# Minibinder variants against a bacterial SET domain protein

The target is a bacterial SET domain-containing protein, and the sequence used may be just one domain of it.

Target sequence: MIDIASMVNTQHKFKIRRSAPGMGLGLFAVAPIRKGEFVIEYTGELISNEEADKRRHTKYLFEVDDHTTIDGAARSNAARYMNHFCKPNVEAEIEAGQINFYALRNIEAGEELGYDYGKEYIDEFIKPHGCKCPKHARKQA

The site included a strand carrying target Leu61, Phe62 and Glu63, a nearby helix with Asp53, and loops bearing His84, Tyr117 and Tyr121. These adjoined a helical stretch from Ile122 to Ile126. The starting design was a helical minibinder of 76 residues.

Starting design: QENPYGFFIKRVMKKLLKVMEKNPEFVELNRRLLRGPDEEDLRRVREILEKEDPFLFEDYLMVMRFIKKHYREYLQ

Structure prediction before any mutation:
């Protein structure tokens, strides 16, 4: 049995408000959150990655592992409102099939919460393999 | 207005990286397109990606827009 008490122990409240121009709504802390503290769970329907591929128009697909994804489109999933930050203040951890966000630093009351959507893949996608640019010109990649 | 990209970006990037693992031509084309648009390069990328998934080129264009908006410093 997964420890139900750890899921119930989250007492943080959030506000959904208009974010920066061009970003729409965002998720905001109501009270301070300490570095390392649990923030919120990304909840939703657990589906296969094959089924996730068929859901072409939903933006709320969060991959758990090589086989499964959580579809967080339900309004009860407040985490769906978190915007992308290049310098995030929360980070996701996968724990027993659950997607849990933790604070990367102390977060002030009223501060918008943000996650780096591309963190795991951006370097490989952008940076050339075997590139001659000044940064990678040391003969190896 | 909602975030047009959502968490969907991560899934698309993973698919694109799998294509890169098996297609060195796509790697080179993507690298050039990150520096600026080129109609011939885009046409070739479309051919490559549509063989993998009929909608993957549309998704690729969305990823490129996302990167230009949020990761500009990486494009130097």
């Amino acid at each position: 049995m997964i420890d139900i008490a750890s899921m119930v122990n989250t007492q943080h409240k959030f506000k959904i408000r208009r974010s920066a121009p061009g970003m729409g709504l965002g998720l905001f802390a109501v009270a301070p959150i300490r570095k390392g503290e649990f923030v919120i769970e990304y909840t939703g329907e657990l589906i296969s990655n094959e089924e996730a591929d068929k859901r072409r128009h939903t933006k709320y697909l969060f991959e758990v592992d090589d086989h499964t994804t959580i579809d967080g489109a339900a309004r009860s999933n407040a985490a769906r409102y978190m915007n992308h930050f290049c310098k995030p203040n929360v980070e996701a951890e996968i724990e027993a099939g659950q997607i849990n966000f933790y604070a990367l630093r102390n977060i002030e009351a009223g501060e918008e919460l943000g996650y780096d959507y591309g963190k795991e893949y951006i370097d490989e996608f952008i940076k050339p393999h075997g590139c001659k640019c000044p940064k990678h010109a040391r003969k190896q990649a | 207005q909602e975030n047009p990209y959502g968490f969907f970006i991560k899934r698309v990037m993973k698919k694109l990286l799998k294509v890169m693992e098996k297609n060195p031509e796509f790697v080179e084309l993507n690298r050039r397109l990150l520096r600026g648009p080129d109609e011939e390069d885009l046409r070739r990328v479309r051919e490559i990606l549509e063989k993998e998934d009929p909608f993957l080129f549309e998704d690729y264009l969305m990823v490129m827009r996302f990167i230009k908006k949020h990761y500009r410093e990486y494009l130097q």

All structures and changes in binding described here were computed, and none was measured. A script made each variant from the baseline, meaning the best design up to that point. Mutated residues are always the binder's, and the partners they touch are the target's.

## Phe8Tyr, Leu34Ala, Phe66Leu, Tyr74His

Phe8 lay against target Lys59, sharing a backbone hydrogen bond with it. Leu34 and Tyr74 touched Ile126, and Phe66 met His84 and Tyr117. Computed binding went down sharply. The variant could not be placed reliably, so its contacts were unknown. Shrinking several hydrophobic side chains together may have left too little packing.

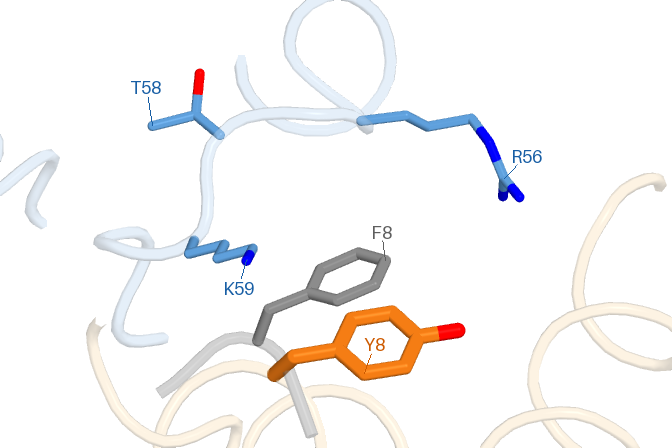
Phe8Tyr near target Arg56, Thr58 and Lys59, with the old side chain gray, the new one orange and target residues blue. The close-ups each come from a single predicted structure, whose polar contacts are dashed; a bond that most other predictions lack is treated as absent in the text.

## Tyr5Gly, Gly6Pro, Tyr74Lys

Tyr5 grazed target Lys59, Gly6 grazed Lys59 and Tyr117, and Tyr74 rested on Ile126. This variant was a better predicted binder and became the baseline. The binder shifted, with Pro6 against Tyr115 and Tyr117, while Lys74 lay along Ile122 and Ile126 and formed a salt bridge with Asp123. Proline fits well at the start of a helix, and lysine offers a greasy stem with a charged tip, so either could have contributed.

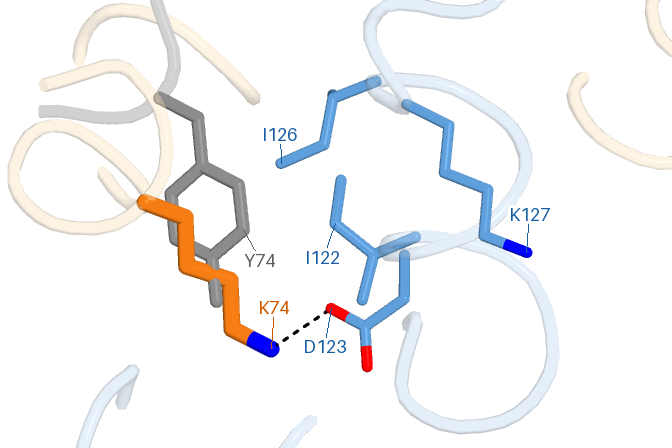
Tyr74Lys with target Ile122, Asp123, Ile126 and Lys127.

## Lys10Arg, Arg11Thr, Leu17Glu

Lys10 paired with target Glu63 and touched Tyr121, Arg11 paired with Asp53, and Leu17 covered Tyr121, Glu124 and Phe125. The combination was predicted to be harmful. Arg10 turned toward Phe62, Tyr117 and Glu120, Thr11 had no lasting partner, and Glu17 only brushed the surface. Replacing leucine with an acid beside Glu124 was a plausible cost, though it was not isolated.

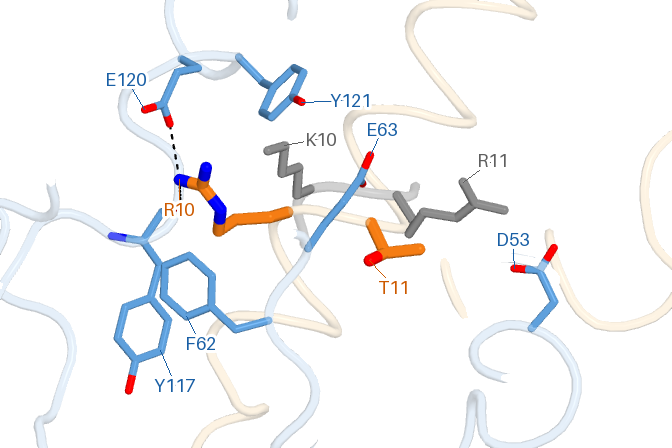
Lys10Arg and Arg11Thr with target Asp53, Phe62, Glu63, Tyr117, Glu120 and Tyr121.

## Pro6Tyr, Phe7Tyr, His70Tyr, Lys74Phe

Pro6 touched target Tyr115 and Tyr117, Phe7 touched Ala52 and Leu61, and His70 met Met23 and His84. Lys74 lay along Ile122 and Ile126 and paired with Asp123. Computed binding fell. In a shifted pose, Tyr6 and Tyr7 both reached Phe62, but Tyr70 lost His84 and Phe74 kept only Ile126. Those losses, including the salt bridge, may have outweighed the added aromatic contact.

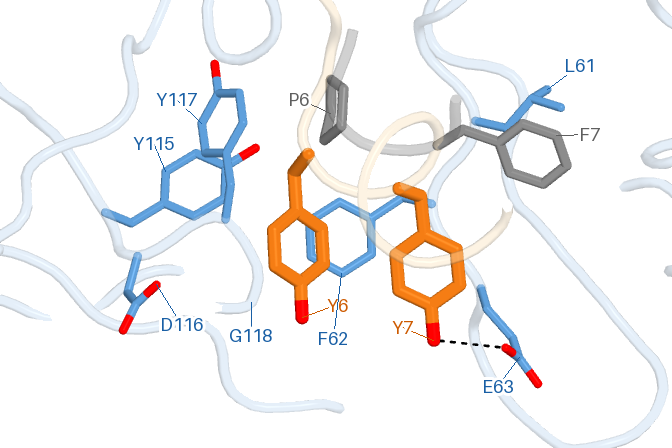
Phe7Tyr and Pro6Tyr with target Leu61 to Glu63 and Tyr115 to Gly118.

## Pro4Gln, Leu16Ile, Tyr71Asp

Pro4 skimmed target Tyr117, and Leu16 leaned on Phe125. Tyr71 nestled among His84, Asp116 and Ile122, hydrogen bonding to Asp116 and the Gly118 backbone. The result was a much poorer predicted binder, with no dependable binding mode. Tyr71Asp was the leading suspect, since it removed a well-anchored ring and would put negative charge near Asp116.

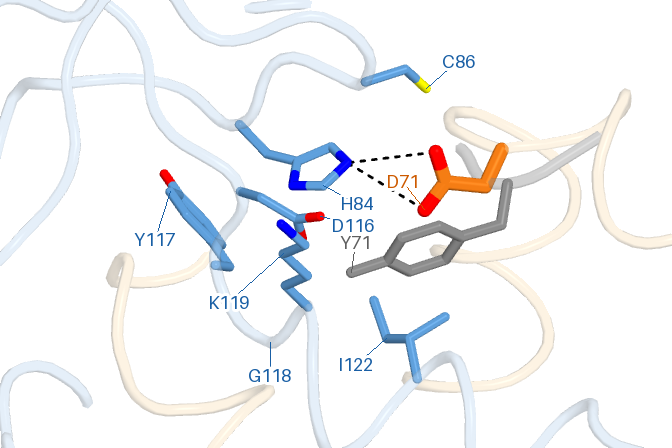
Tyr71Asp with target His84, Cys86, Asp116 to Lys119 and Ile122.

## Leu16Met, Val27Thr, Phe66Asn

Leu16 touched target Phe125, Val27 touched His129, and Phe66 sat against His84 and Tyr117. Together these mutations lowered computed binding. Met16 and Thr27 kept their partners, whereas Asn66 made no steady contact. This suggested that a small polar side chain could not replace the ring at position 66.

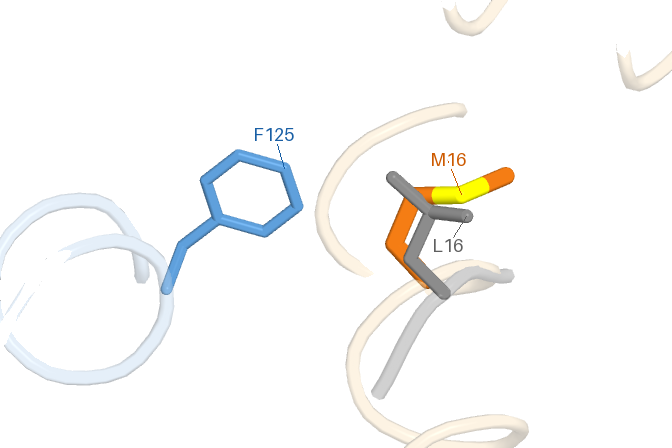
Leu16Met beside target Phe125.

## Phe7Tyr, Val12Ala, Leu17Ile, Pro54Glu

Phe7 touched target Ala52 and Leu61, and Leu17 covered Tyr121, Glu124 and Phe125. Val12 and Pro54 had no regular partners. The set was predicted to be helpful, and all four mutations were carried forward. Tyr7 added contact with Glu63 and Thr69 and hydrogen bonded to Asp53 and the Asn49 backbone. Ile17 kept Tyr121 and Glu124, while Ala12 and Glu54 stayed clear of the target. The new hydroxyl was a likely contributor, although Tyr7 had not made these bonds among the different mutations it accompanied earlier.

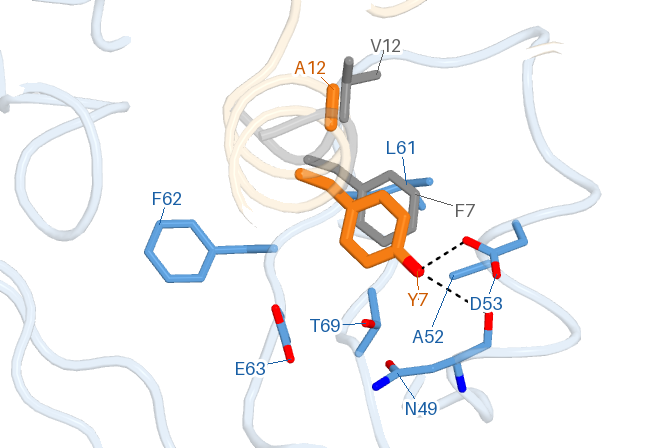
Phe7Tyr and Val12Ala with target Asn49, Ala52, Asp53, Leu61 to Glu63 and Thr69.

## Glu2Gln, Tyr7Asn, Lys10Leu, Leu34Arg

Glu2 paired with target Lys59, and Tyr7 bridged the Asp53 helix and the Leu61 strand. Lys10 paired with Glu63 and Glu120 beside Tyr121, and Leu34 touched Ile126. Computed binding dropped steeply, and no convincing complex emerged. The variant removed charge pairs, an aromatic anchor and a hydrophobic contact at once, so the cause could not be assigned.

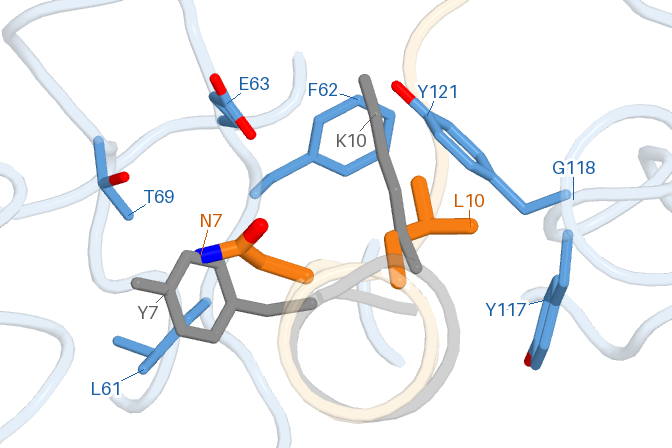
Tyr7Asn and Lys10Leu with target Leu61 to Glu63, Thr69, Tyr117, Gly118 and Tyr121.

## Tyr7Phe, Ile17Leu, Val19Leu, Met20Lys

Tyr7 hydrogen bonded to target Asn49 and Asp53, Ile17 touched Tyr121 and Glu124, and Met20 rested on Phe125. Val19 had no steady partner. This was a poorer predicted binder. Phe7 lay on Leu61 and Phe62 without the hydrogen bonds, Leu17 regained Phe125, and Leu19 remained uninvolved. Lys20 bonded to the backbone of Glu124, Phe125 and Lys127. Losing either the hydroxyl or the methionine could have been responsible.

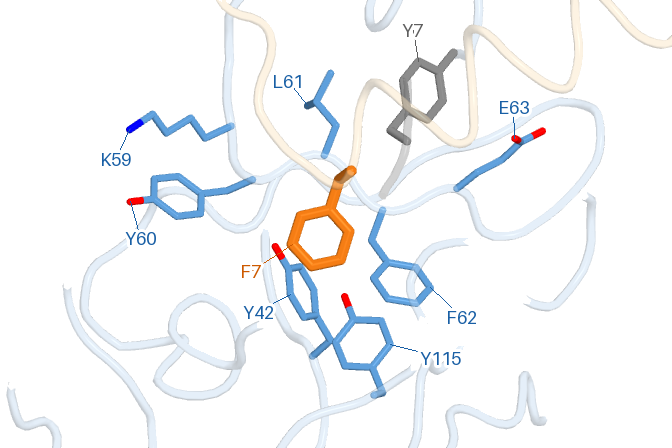
Tyr7Phe with target Tyr42, Lys59 to Glu63 and Tyr115.

## Met20Lys

Here the only change was at Met20, which lay against target Phe125. The mutation was predicted to be harmful. Lys20 made the same backbone hydrogen bonds and touched Phe125 and His129, but binder Tyr7 lost its bond to Asn49, and binder Phe8 lost Arg56 and Leu61. The new polar contacts may not have repaid the cost of stripping water from a charge next to an aromatic ring.

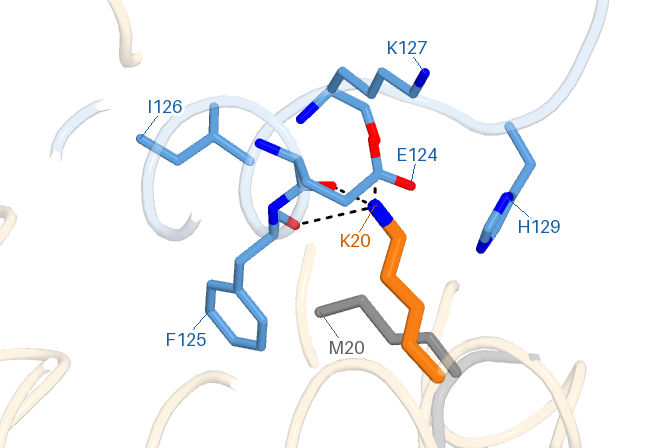
Met20Lys with target Glu124 to Lys127 and His129.

## Met13Leu

Met13 sat against target Tyr121 and Ile122. With leucine, computed binding went up, giving a new baseline. Leu13 kept both partners and added Phe125. Its branched, less flexible side chain probably fitted this hydrophobic patch more snugly, although contacts elsewhere also rearranged.

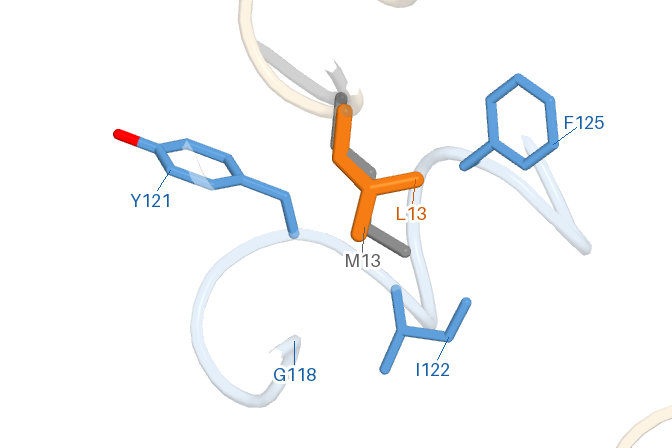
Met13Leu with target Gly118, Tyr121, Ile122 and Phe125.

## Leu13Ile, Ile67Phe, Tyr71Trp

All three original residues touched target Ile122. Leu13 and Ile67 also met Phe125, and Tyr71 hydrogen bonded to Asp116 and Gly118. The changes were predicted to be very harmful, leaving the binder's placement uncertain. Larger rings may have crowded this closely fitted region, and tryptophan could not supply tyrosine's hydroxyl.

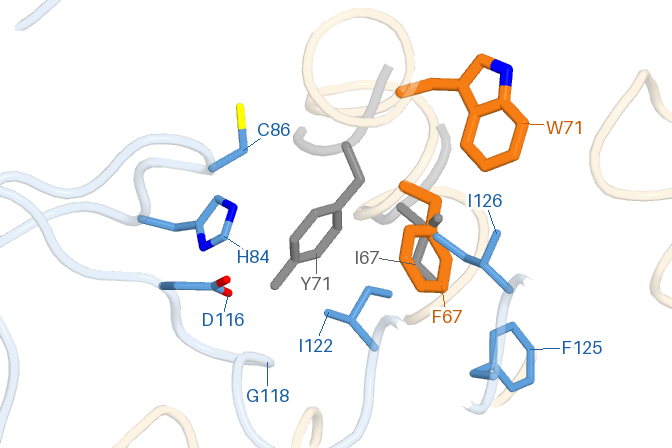
Tyr71Trp and Ile67Phe, overlaid on the earlier design's pose, with target His84, Cys86, Asp116, Gly118, Ile122, Phe125 and Ile126.

## Arg11Lys, Leu16Asp, Leu56Ile, Lys74Arg

Arg11 and Lys74 paired with target Asp53 and Asp123, respectively. Leu16 touched Phe125, and Leu56 grazed target Arg56. Computed binding went far down, with no trustworthy pose to inspect. Three mutations were conservative, so suspicion fell on Leu16Asp, which would bring a helix-weakening acid up to a hydrophobic surface.

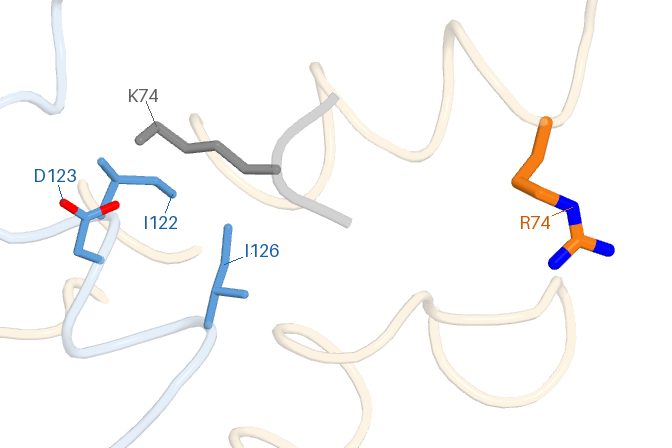
Lys74Arg, overlaid on the earlier design's pose, with target Ile122, Asp123 and Ile126.

## Arg11Thr

Arg11 formed a salt bridge with target Asp53. Replacing it alone was predicted to be helpful, and Thr11 joined the baseline. Threonine made no lasting target contact, and the only gain was binder Lys10 settling against Glu120. The contacts did not really explain the result. It did suggest that the earlier loss with Lys10Arg, Arg11Thr and Leu17Glu came from the other mutations or their context.

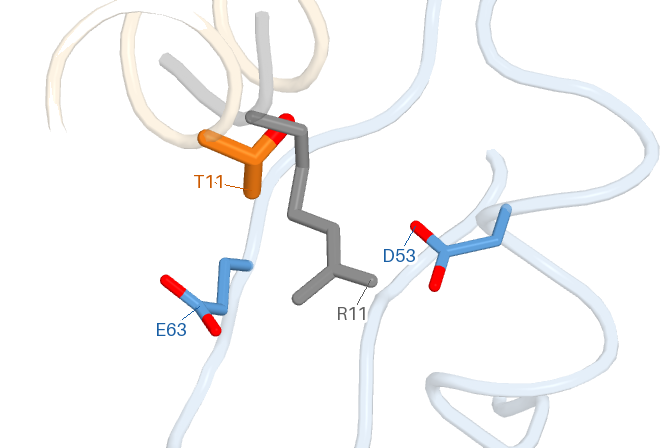
Arg11Thr with target Asp53 and Glu63.

## Glu21Tyr

Glu21 sat close to target Glu124, a pairing of like charges. The tyrosine variant was a far poorer predicted binder and had no reliable placement. Removing a repulsion would ordinarily help, so the contacts offered no explanation.

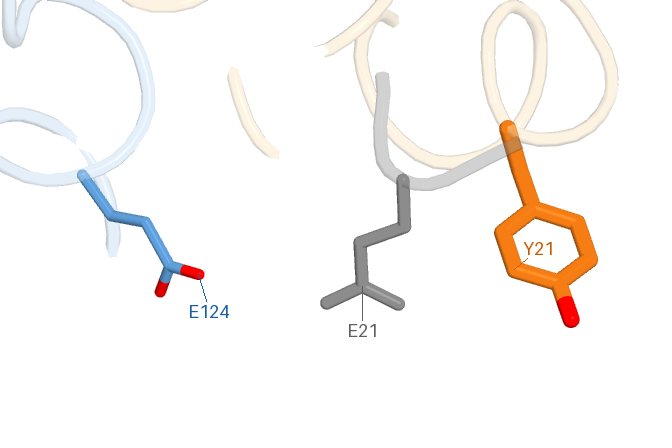
Glu21Tyr, overlaid on the earlier design's pose, beside target Glu124.

## Lys14Pro

Lys14, within the binder's first helix, touched target Tyr121. Proline sent computed binding down sharply. Pro14 still reached Tyr121, but binder Lys10 lost Glu63 and Glu120, and binder Tyr7 no longer lay against Asp53. Proline cannot donate a backbone hydrogen bond, so in mid-helix it probably distorted the support for these residues.

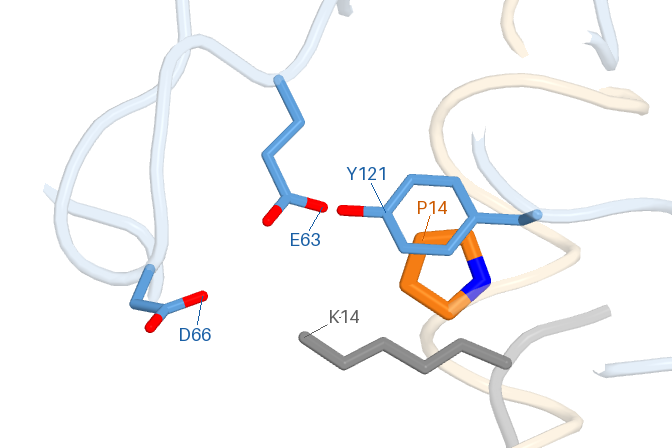
Lys14Pro with target Glu63, Asp66 and Tyr121.

## Tyr7Val

Tyr7 lay among target Ala52, Asp53, Arg56, Leu61 and Glu63, hydrogen bonding to Asp53 and, backbone to backbone, to Leu61. Valine was predicted to be strongly harmful. Val7 touched only Tyr42 and Phe62, and binder Lys10 lost its salt bridge to Glu63. A short side chain apparently could not span the gap between the target's helix and strand.

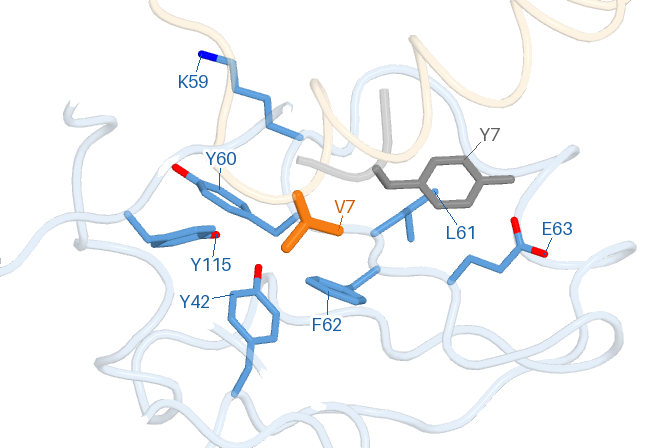
Tyr7Val with target Tyr42, Lys59 to Glu63 and Tyr115.

## The final design

The best design overall was the baseline reached with Arg11Thr alone. It also carried Tyr5Gly, Gly6Pro, Phe7Tyr, Val12Ala, Met13Leu, Leu17Ile, Pro54Glu and Tyr74Lys. It was a far better predicted binder than the start, with a confidently modelled interface.

Final design: QENPGPYFIKTALKKLIKVMEKNPEFVELNRRLLRGPDEEDLRRVREILEKEDEFLFEDYLMVMRFIKKHYREKLQ

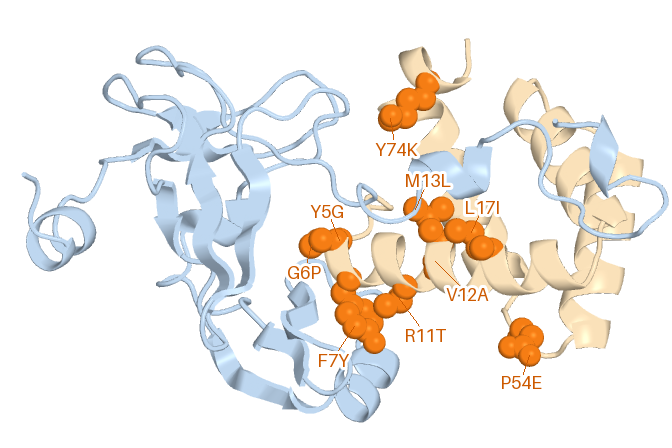
The final complex, with the target pale blue, the binder pale orange and side chains that differ from the start as orange spheres.

## What the target wants from a binder

The predictions favored hydrophobic cover over target Tyr121, Ile122 and Phe125, supplied by binder Leu13, Leu16, Ile17, Met20 and Ile67. Tyrosines anchored the interface, with Tyr7 between Asp53 and Leu61 and Tyr71 beside Asp116 and Gly118. Binder Pro6 and Phe66 covered target Tyr117, while Lys10 and Lys74 answered Glu63 and Asp123. The case for positions 6, 10, 16, 17, 66, 67, 71 and 74 rested on contacts and combined mutations, making it less certain.

Single mutations argued against a small residue like valine at 7, proline at 14, lysine at 20 and tyrosine at 21. Combined ones cautioned against acids at 16, 17 or 71 and extra bulk at 67 and 71. Added polar contacts did not guarantee better predicted binding, and at position 11 the predictions preferred threonine to a salt-bridging arginine.